# Side-chain replacements in a minibinder against a Brochothrix thermosphacta DUF960 family protein

Target sequence: MIDKYVTRVAHTEIPFVLQQLIWRLYERGYPETKKQDYLQVFIINREEGYTKITMKQERPMEKQVIPINQLFDFNGSVWLIKENEYIVMMLPSDY

Starting 89-residue binder: RYEIFKAPDLSDDQFAALLLASNPKDVEFIASLLKKGEISEEALEKAAEMFEKNGKVTFNEPDGKTYTVEIDPEEVKKILKEVIKKAKQ

Predicted structure:
Amino acid sequence: MIDKYVTRVAHTEIPFVLQQLIWRLYERGYPETKKQDYLQVFIINREEGYTKITMKQERPMEKQVIPINQLFDFNGSVWLIKENEYIVMMLPSDY
Amino acid sequence: RYEIFKAPDLSDDQFAALLLASNPKDVEFIASLLKKGEISEEALEKAAEMFEKNGKVTFNEPDGKTYTVEIDPEEVKKILKEVIKKAKQ
Repeated sequence: MIDKYVTRVAHTEIPFVLQQLIWRLYERGYPETKKQDYLQVFIINREEGYTKITMKQERPMEKQVIPINQLFDFNGSVWLIKENEYIVMMLPSDY
Repeated sequence: RYEIFKAPDLSDDQFAALLLASNPKDVEFIASLLKKGEISEEALEKAAEMFEKNGKVTFNEPDGKTYTVEIDPEEVKKILKEVIKKAKQ
């Protein structure tokens, strides 16, 4: 079990349901591989009538798109950064 | 530089409760999670039971605050039945 943290700004700006969904998507990983890079990027875009979540990493290069039939009050990027024995959810502005 | 807090680690039952009480409810999304095995029928049933007493479930948030979801217990039972039916199609 890895300890999970969130920055004050990320917790304040990201709806709680979306935070939990992002953690679940992270734990599920990518269809092609279980190898995960230290940086996971989640891009949240509001579309017409739904939310598109793009989950991606650089090494190995992986990307998956998850359409959600729900609109969240959030639009932007969320980063999960793994440090040794813990992982932090943050906004790019936290970095 | 940033301040960090330990993120809440929701059980499958707690996550299911959050999904069932979300507004708007996305029966197709929840059913897709059930069909893929990302959440169990047992977790959804236990989550529906969490609302029976007063229609509310409370989660602890970082920094000591709480987050409460509320739904009519009869409505959550209807949503649960719809989710299970959709997942078996």

The site spanned the target's N-terminal strand (Asp3 to Thr7), a helical face including Phe16, Val17, Gln20, Trp23 and Arg24, and a patch around Ile68 and Asn69. The binder's first strand paired with the target strand, while its first two helices covered the other surfaces.

All structures and outcomes here came from computation, and none was measured. Each variant was built on, and compared with, the best design so far, called the reference.

## p.Asn23Tyr + p.Glu38Leu

This pair was expected to enhance affinity greatly, and became the reference. In the binder's loops, Asn23 had only grazed target Gln70, whereas tyrosine lay against both Gln70 and Val17. Leu38 traded glutamate's contact with target Arg28 for Leu25. Both plausibly buried more nonpolar surface, though their contributions could not be separated.

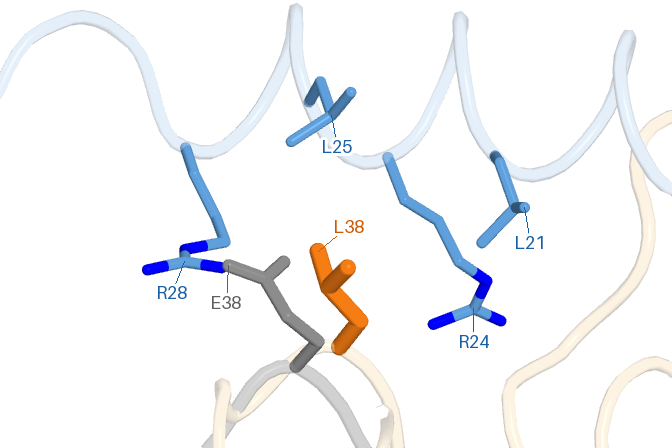
Binder p.Glu38Leu near target Leu25 and Arg28, with the old side chain gray, the new one orange and target residues blue. Here and below, any dashes link polar atoms that lie close in one sampled model; the description keeps to bonds found in a majority of the models.

## p.Asp12Tyr + p.Tyr23Ser

The modelled interaction got much weaker. Tyr12, in the binder's first helix, still touched target Arg24 but could not form aspartate's salt bridge. Ser23 lost the ring's contacts with target Val17 and Gln70. Either loss could have been responsible, and the reference stood.

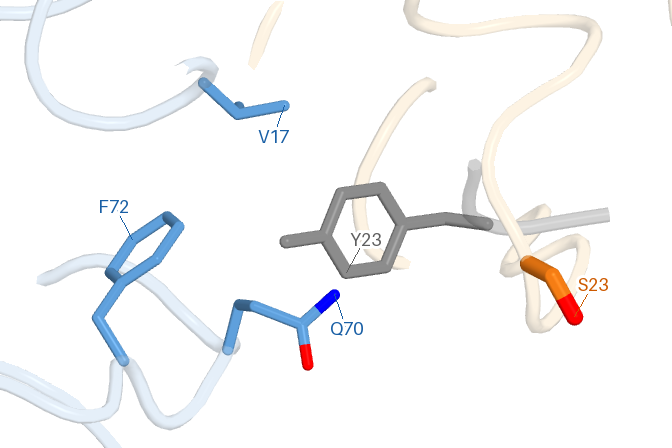
Binder p.Tyr23Ser with target Val17, Gln70 and Phe72.

## p.Phe5Ile + p.Glu61Asp

Predicted affinity was essentially unchanged, and neither replacement was kept. Ile5 lost phenylalanine's contact with target Arg8 but preserved the backbone hydrogen bond to Val6, which probably mattered more for strand pairing. In the binder's second strand, both acids at 61 merely brushed target His11.

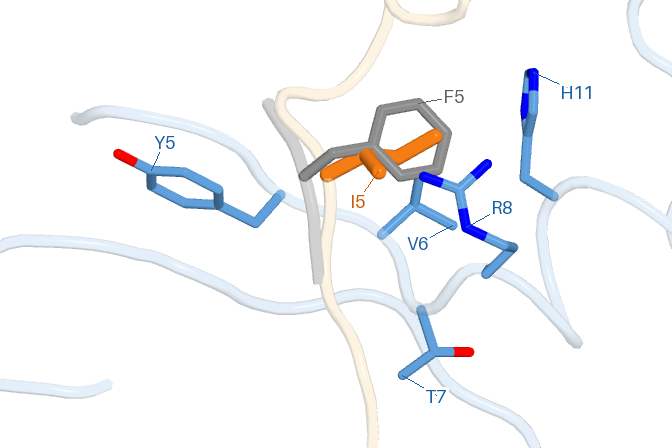
Binder p.Phe5Ile with target Val6, Arg8 and His11.

## p.Phe15Met + p.Glu61Ile

The modelled interaction stayed about as strong, leaving the reference in place. Methionine in the first helix met the same target residues as phenylalanine (Gln20, Leu21 and Arg24), suggesting that a flexible hydrophobic chain could stand in for the ring. Ile61 gave up only a marginal contact with target His11.

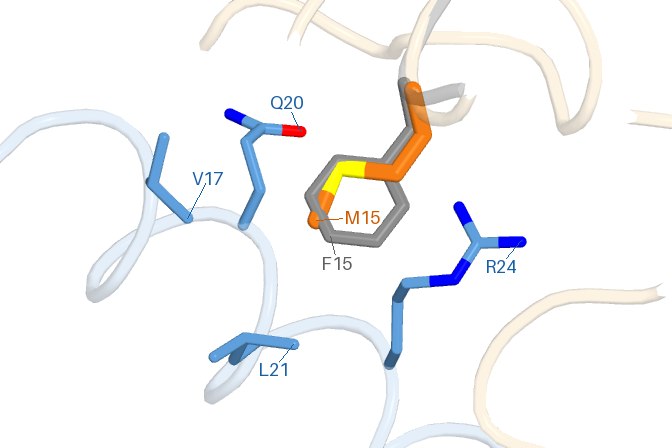
Binder p.Phe15Met with target Gln20, Leu21 and Arg24.

## p.Ala7Asp + p.Tyr67Phe

These replacements were predicted to stabilize the complex and were carried forward. Just past the binder's first strand, Asp7 kept alanine's backbone bond to target Lys4 and added hydrogen bonds to Gln20 and Trp23. Phe67, in the third strand, stayed against target Phe16 but lost tyrosine's hydrogen bond to His11. The new polar bonds were the likelier source of the gain, although neither replacement was tried alone.

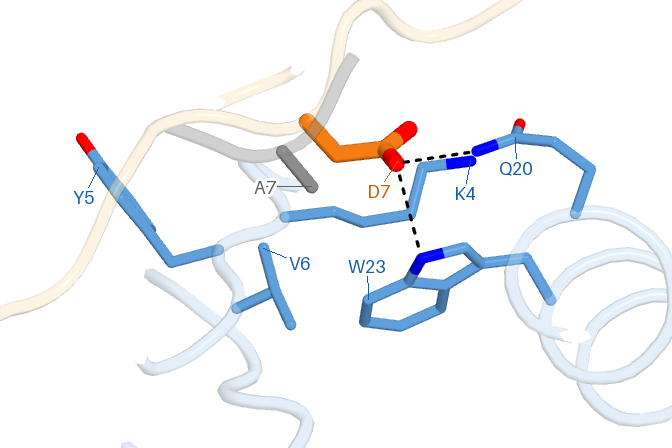
Binder p.Ala7Asp with target Lys4, Gln20 and Trp23.

## p.Asp7Glu + p.Phe67His

This variant was expected to reduce affinity and was dropped. Glu7 retained the hydrogen bonds to target Gln20 and Trp23, but the smaller, more polar His67 no longer held target Phe16. That pointed toward the lost aromatic contact, without excluding a cost from the longer acid.

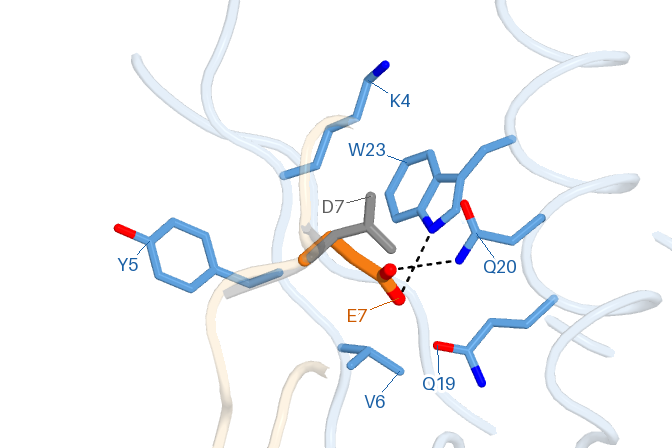
Binder p.Asp7Glu with target Lys4, Gln20 and Trp23.

## p.Tyr23Ala + p.Leu38Glu

A large destabilization was predicted, and the reference was retained. The variant could not be placed reliably on the target, so its contacts were unknown. It removed both the ring that had covered target Val17 and the leucine beside target Leu25, consistent with one or both serving as hydrophobic anchors.

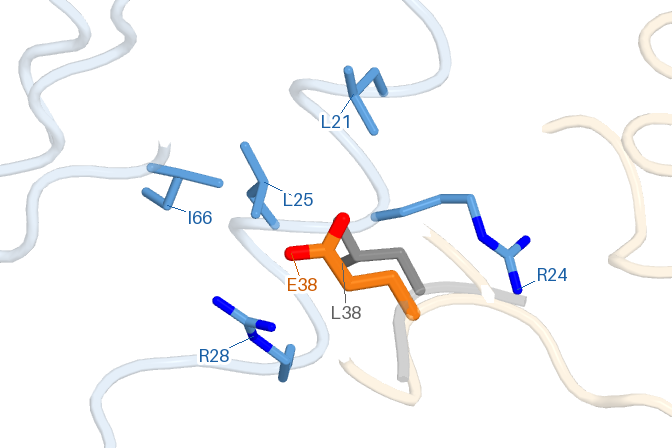
Binder p.Leu38Glu, overlaid on the reference pose, with target Arg24, Leu25 and Arg28.

## p.Asp7Leu + p.Leu38Ile

Here the modelled interaction weakened sharply, and both replacements were discarded. Leu7 remained against target Trp23 but could not hydrogen-bond to it or to Gln20. Ile38 touched target Leu21 and Leu25 while losing Arg28 and the backbone bond to Arg24. Hydrophobicity alone apparently did not suffice, and branching close to the backbone may have hampered the loop at 38.

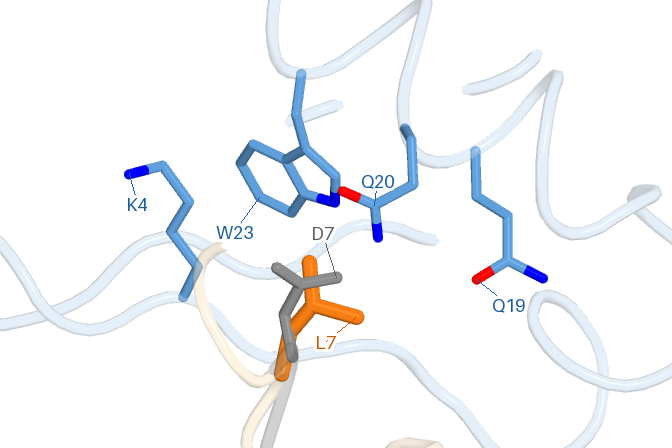
Binder p.Asp7Leu with target Lys4, Gln20 and Trp23.

## p.Asp12Gly + p.Leu18Ala

Shortening these first-helix residues was predicted to destabilize the complex, so the reference stayed. Gly12 forfeited the salt bridge to target Arg24, and glycine also tends to loosen helices. Ala18 scarcely reached target Val17, where leucine had covered both Val17 and Phe16. Each loss could have contributed.

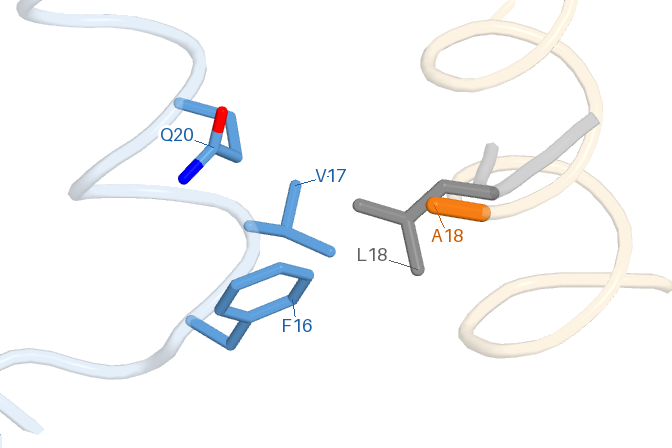
Binder p.Leu18Ala with target Phe16, Val17 and Gln20.

## p.Asp26Asn + p.Ser32Gln

The modelled interaction got stronger, making this variant the reference. Loop residue Asn26 kept aspartate's hydrogen bond to target Gln70 and added one to the Asn69 backbone. In the second helix, Ser32 had hardly reached target Asn69, whereas Gln32 bonded to the backbone of Pro67 and Asn69 and rested against Ile68. Amides can donate hydrogen bonds as well as accept them, which probably suited this exposed backbone.

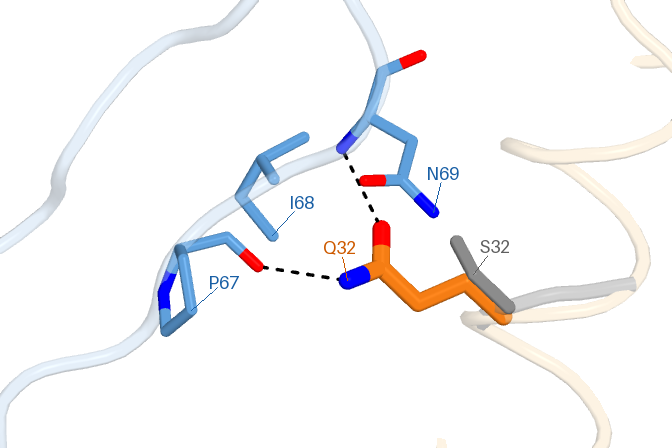
Binder p.Ser32Gln with target Pro67, Ile68 and Asn69.

## p.Ala21Gly + p.Val76Ala

No appreciable change in affinity was expected, and the pair was not adopted. These positions, in the binder's first and fourth helices, had no lasting contact with the target before or after.

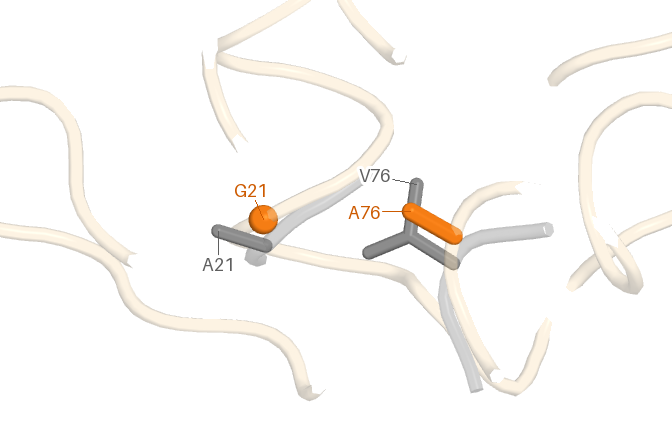
Binder p.Ala21Gly and p.Val76Ala, with no target residue near enough to draw.

## p.Leu34Ala + p.Glu61Lys

The predicted stability of the complex held level, as did the reference. Position 34, in the second helix, stayed clear of the target. Lys61 still lay against target His11 but lacked the hydrogen bond that glutamate made in this reference, suggesting that the bond contributed little.

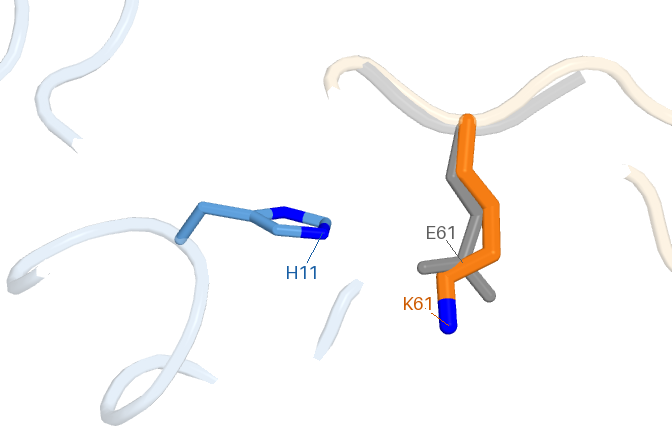
Binder p.Glu61Lys with target His11.

## p.Asp9Ser + p.Asn26Ser

These loop replacements were expected to reduce affinity substantially and were set aside. Ser9 exchanged a salt bridge with target Lys4 for contact with Trp23 and a hydrogen bond to Glu27. Ser26 lost the bonds to target Asn69 and Gln70, only skimming Pro67. The binder also moved on the target, so the damage could not be assigned to either position.

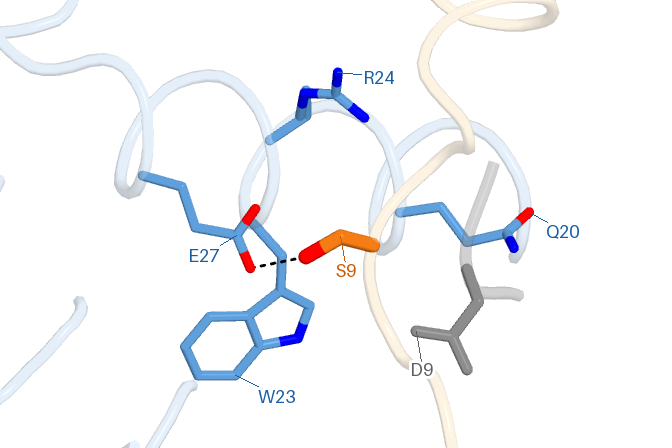
Binder p.Asp9Ser, with the old binder overlaid on the new pose, near target Trp23 and Glu27.

## p.Glu45Lys + p.Phe51Leu

The modelled interaction was neither clearly stronger nor weaker, and the reference continued. Both positions lay in the binder's third helix, where neither the old nor the new side chains steadily engaged the target.

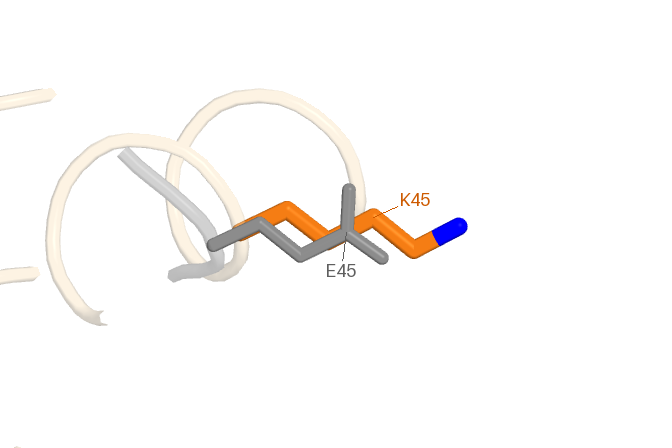
Binder p.Glu45Lys, with no target residue near enough to draw.

## p.Ser22Ala + p.Glu61Lys

Expected affinity remained about the same, so nothing was carried forward. At the end of the first helix, alanine grazed target Val17 just as serine had. Lys61 again lost the hydrogen bond to target His11, this time keeping only a faint contact, with no evident cost.

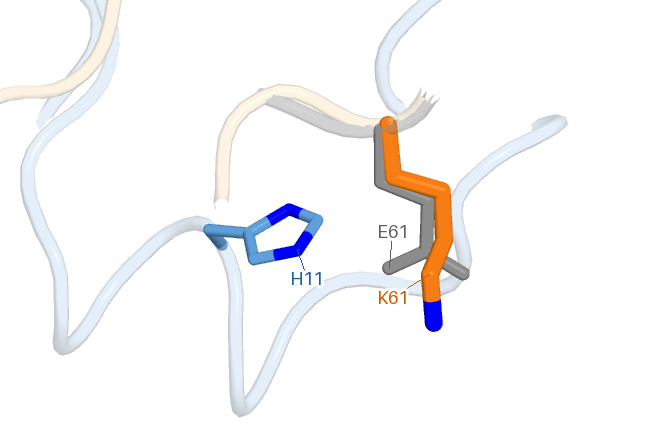
Binder p.Glu61Lys beside target His11.

## p.Glu3Phe + p.Phe29Tyr

This variant was predicted to destabilize the complex severely and was not kept. Near the binder's N terminus, Phe3 lost glutamate's salt bridge to target Arg8, and its backbone paired with Val6 instead of Arg8. In the second helix, Phe29 had nestled among target Ile68, Asn69, Gln70 and Phe72, whereas Tyr29 met Leu25, Gln64 and Ile66 in a displaced pose. The missing charge, the added hydroxyl or both may have driven the shift.

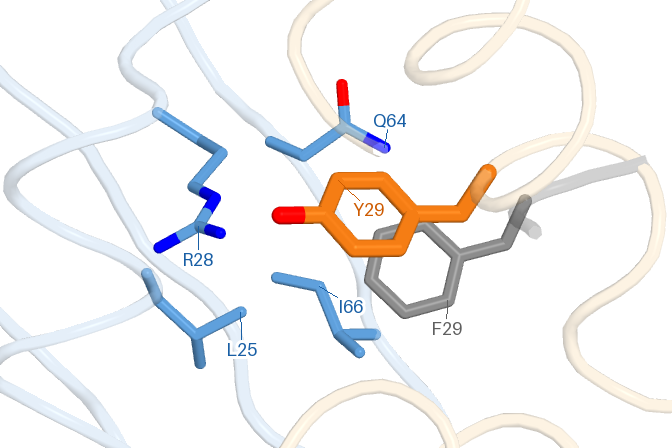
Binder p.Phe29Tyr, with the old binder overlaid on the new pose, near target Leu25, Gln64 and Ile66.

## Final design

The best design carried p.Ala7Asp + p.Asn23Tyr + p.Asp26Asn + p.Ser32Gln + p.Glu38Leu + p.Tyr67Phe. Its interface was modelled with confidence, and its predicted affinity was far above that of the starting binder.

Final sequence: RYEIFKDPDLSDDQFAALLLASYPKNVEFIAQLLKKGLISEEALEKAAEMFEKNGKVTFNEPDGKTFTVEIDPEEVKKILKEVIKKAKQ

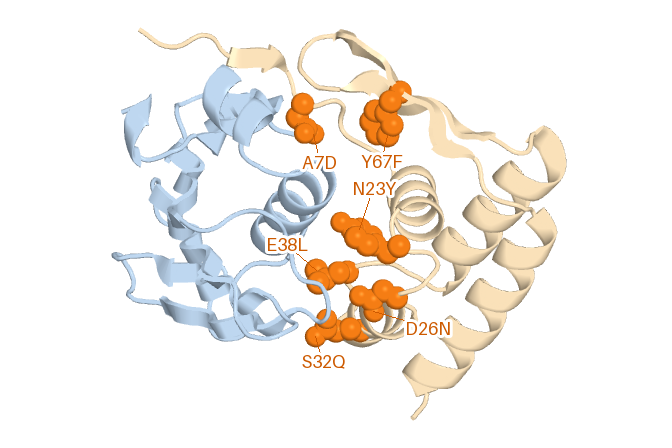
The final complex, with the target pale blue, the binder pale orange and side chains that differ from the start as orange spheres.

## What the target favored

Because replacements came in pairs, preferences at single positions remained inferences. The predictions favored a binder strand paired with the target's N-terminal strand, alongside substantial hydrophobic side chains: binder Leu18 and Phe67 at target Phe16, Tyr23 over Val17, Leu38 beside Leu25, and Phe29 between Ile68 and Phe72.

Among polar contacts, they favored binder Asp7 bonding to target Gln20 and Trp23, and amides at binder 26 and 32 reaching the target backbone around Asn69. Binder Glu3, Asp9 and Asp12 supplied salt bridges to target Arg8, Lys4 and Arg24, respectively.

Binder position 61 tolerated varied chemistry, while 5 and 15 accepted the hydrophobic alternatives tried. The predictions argued against removing the salt-bridging acids, shrinking 18, 23 or 26, or placing leucine at 7, tyrosine at 29, isoleucine or glutamate at 38, or histidine at 67.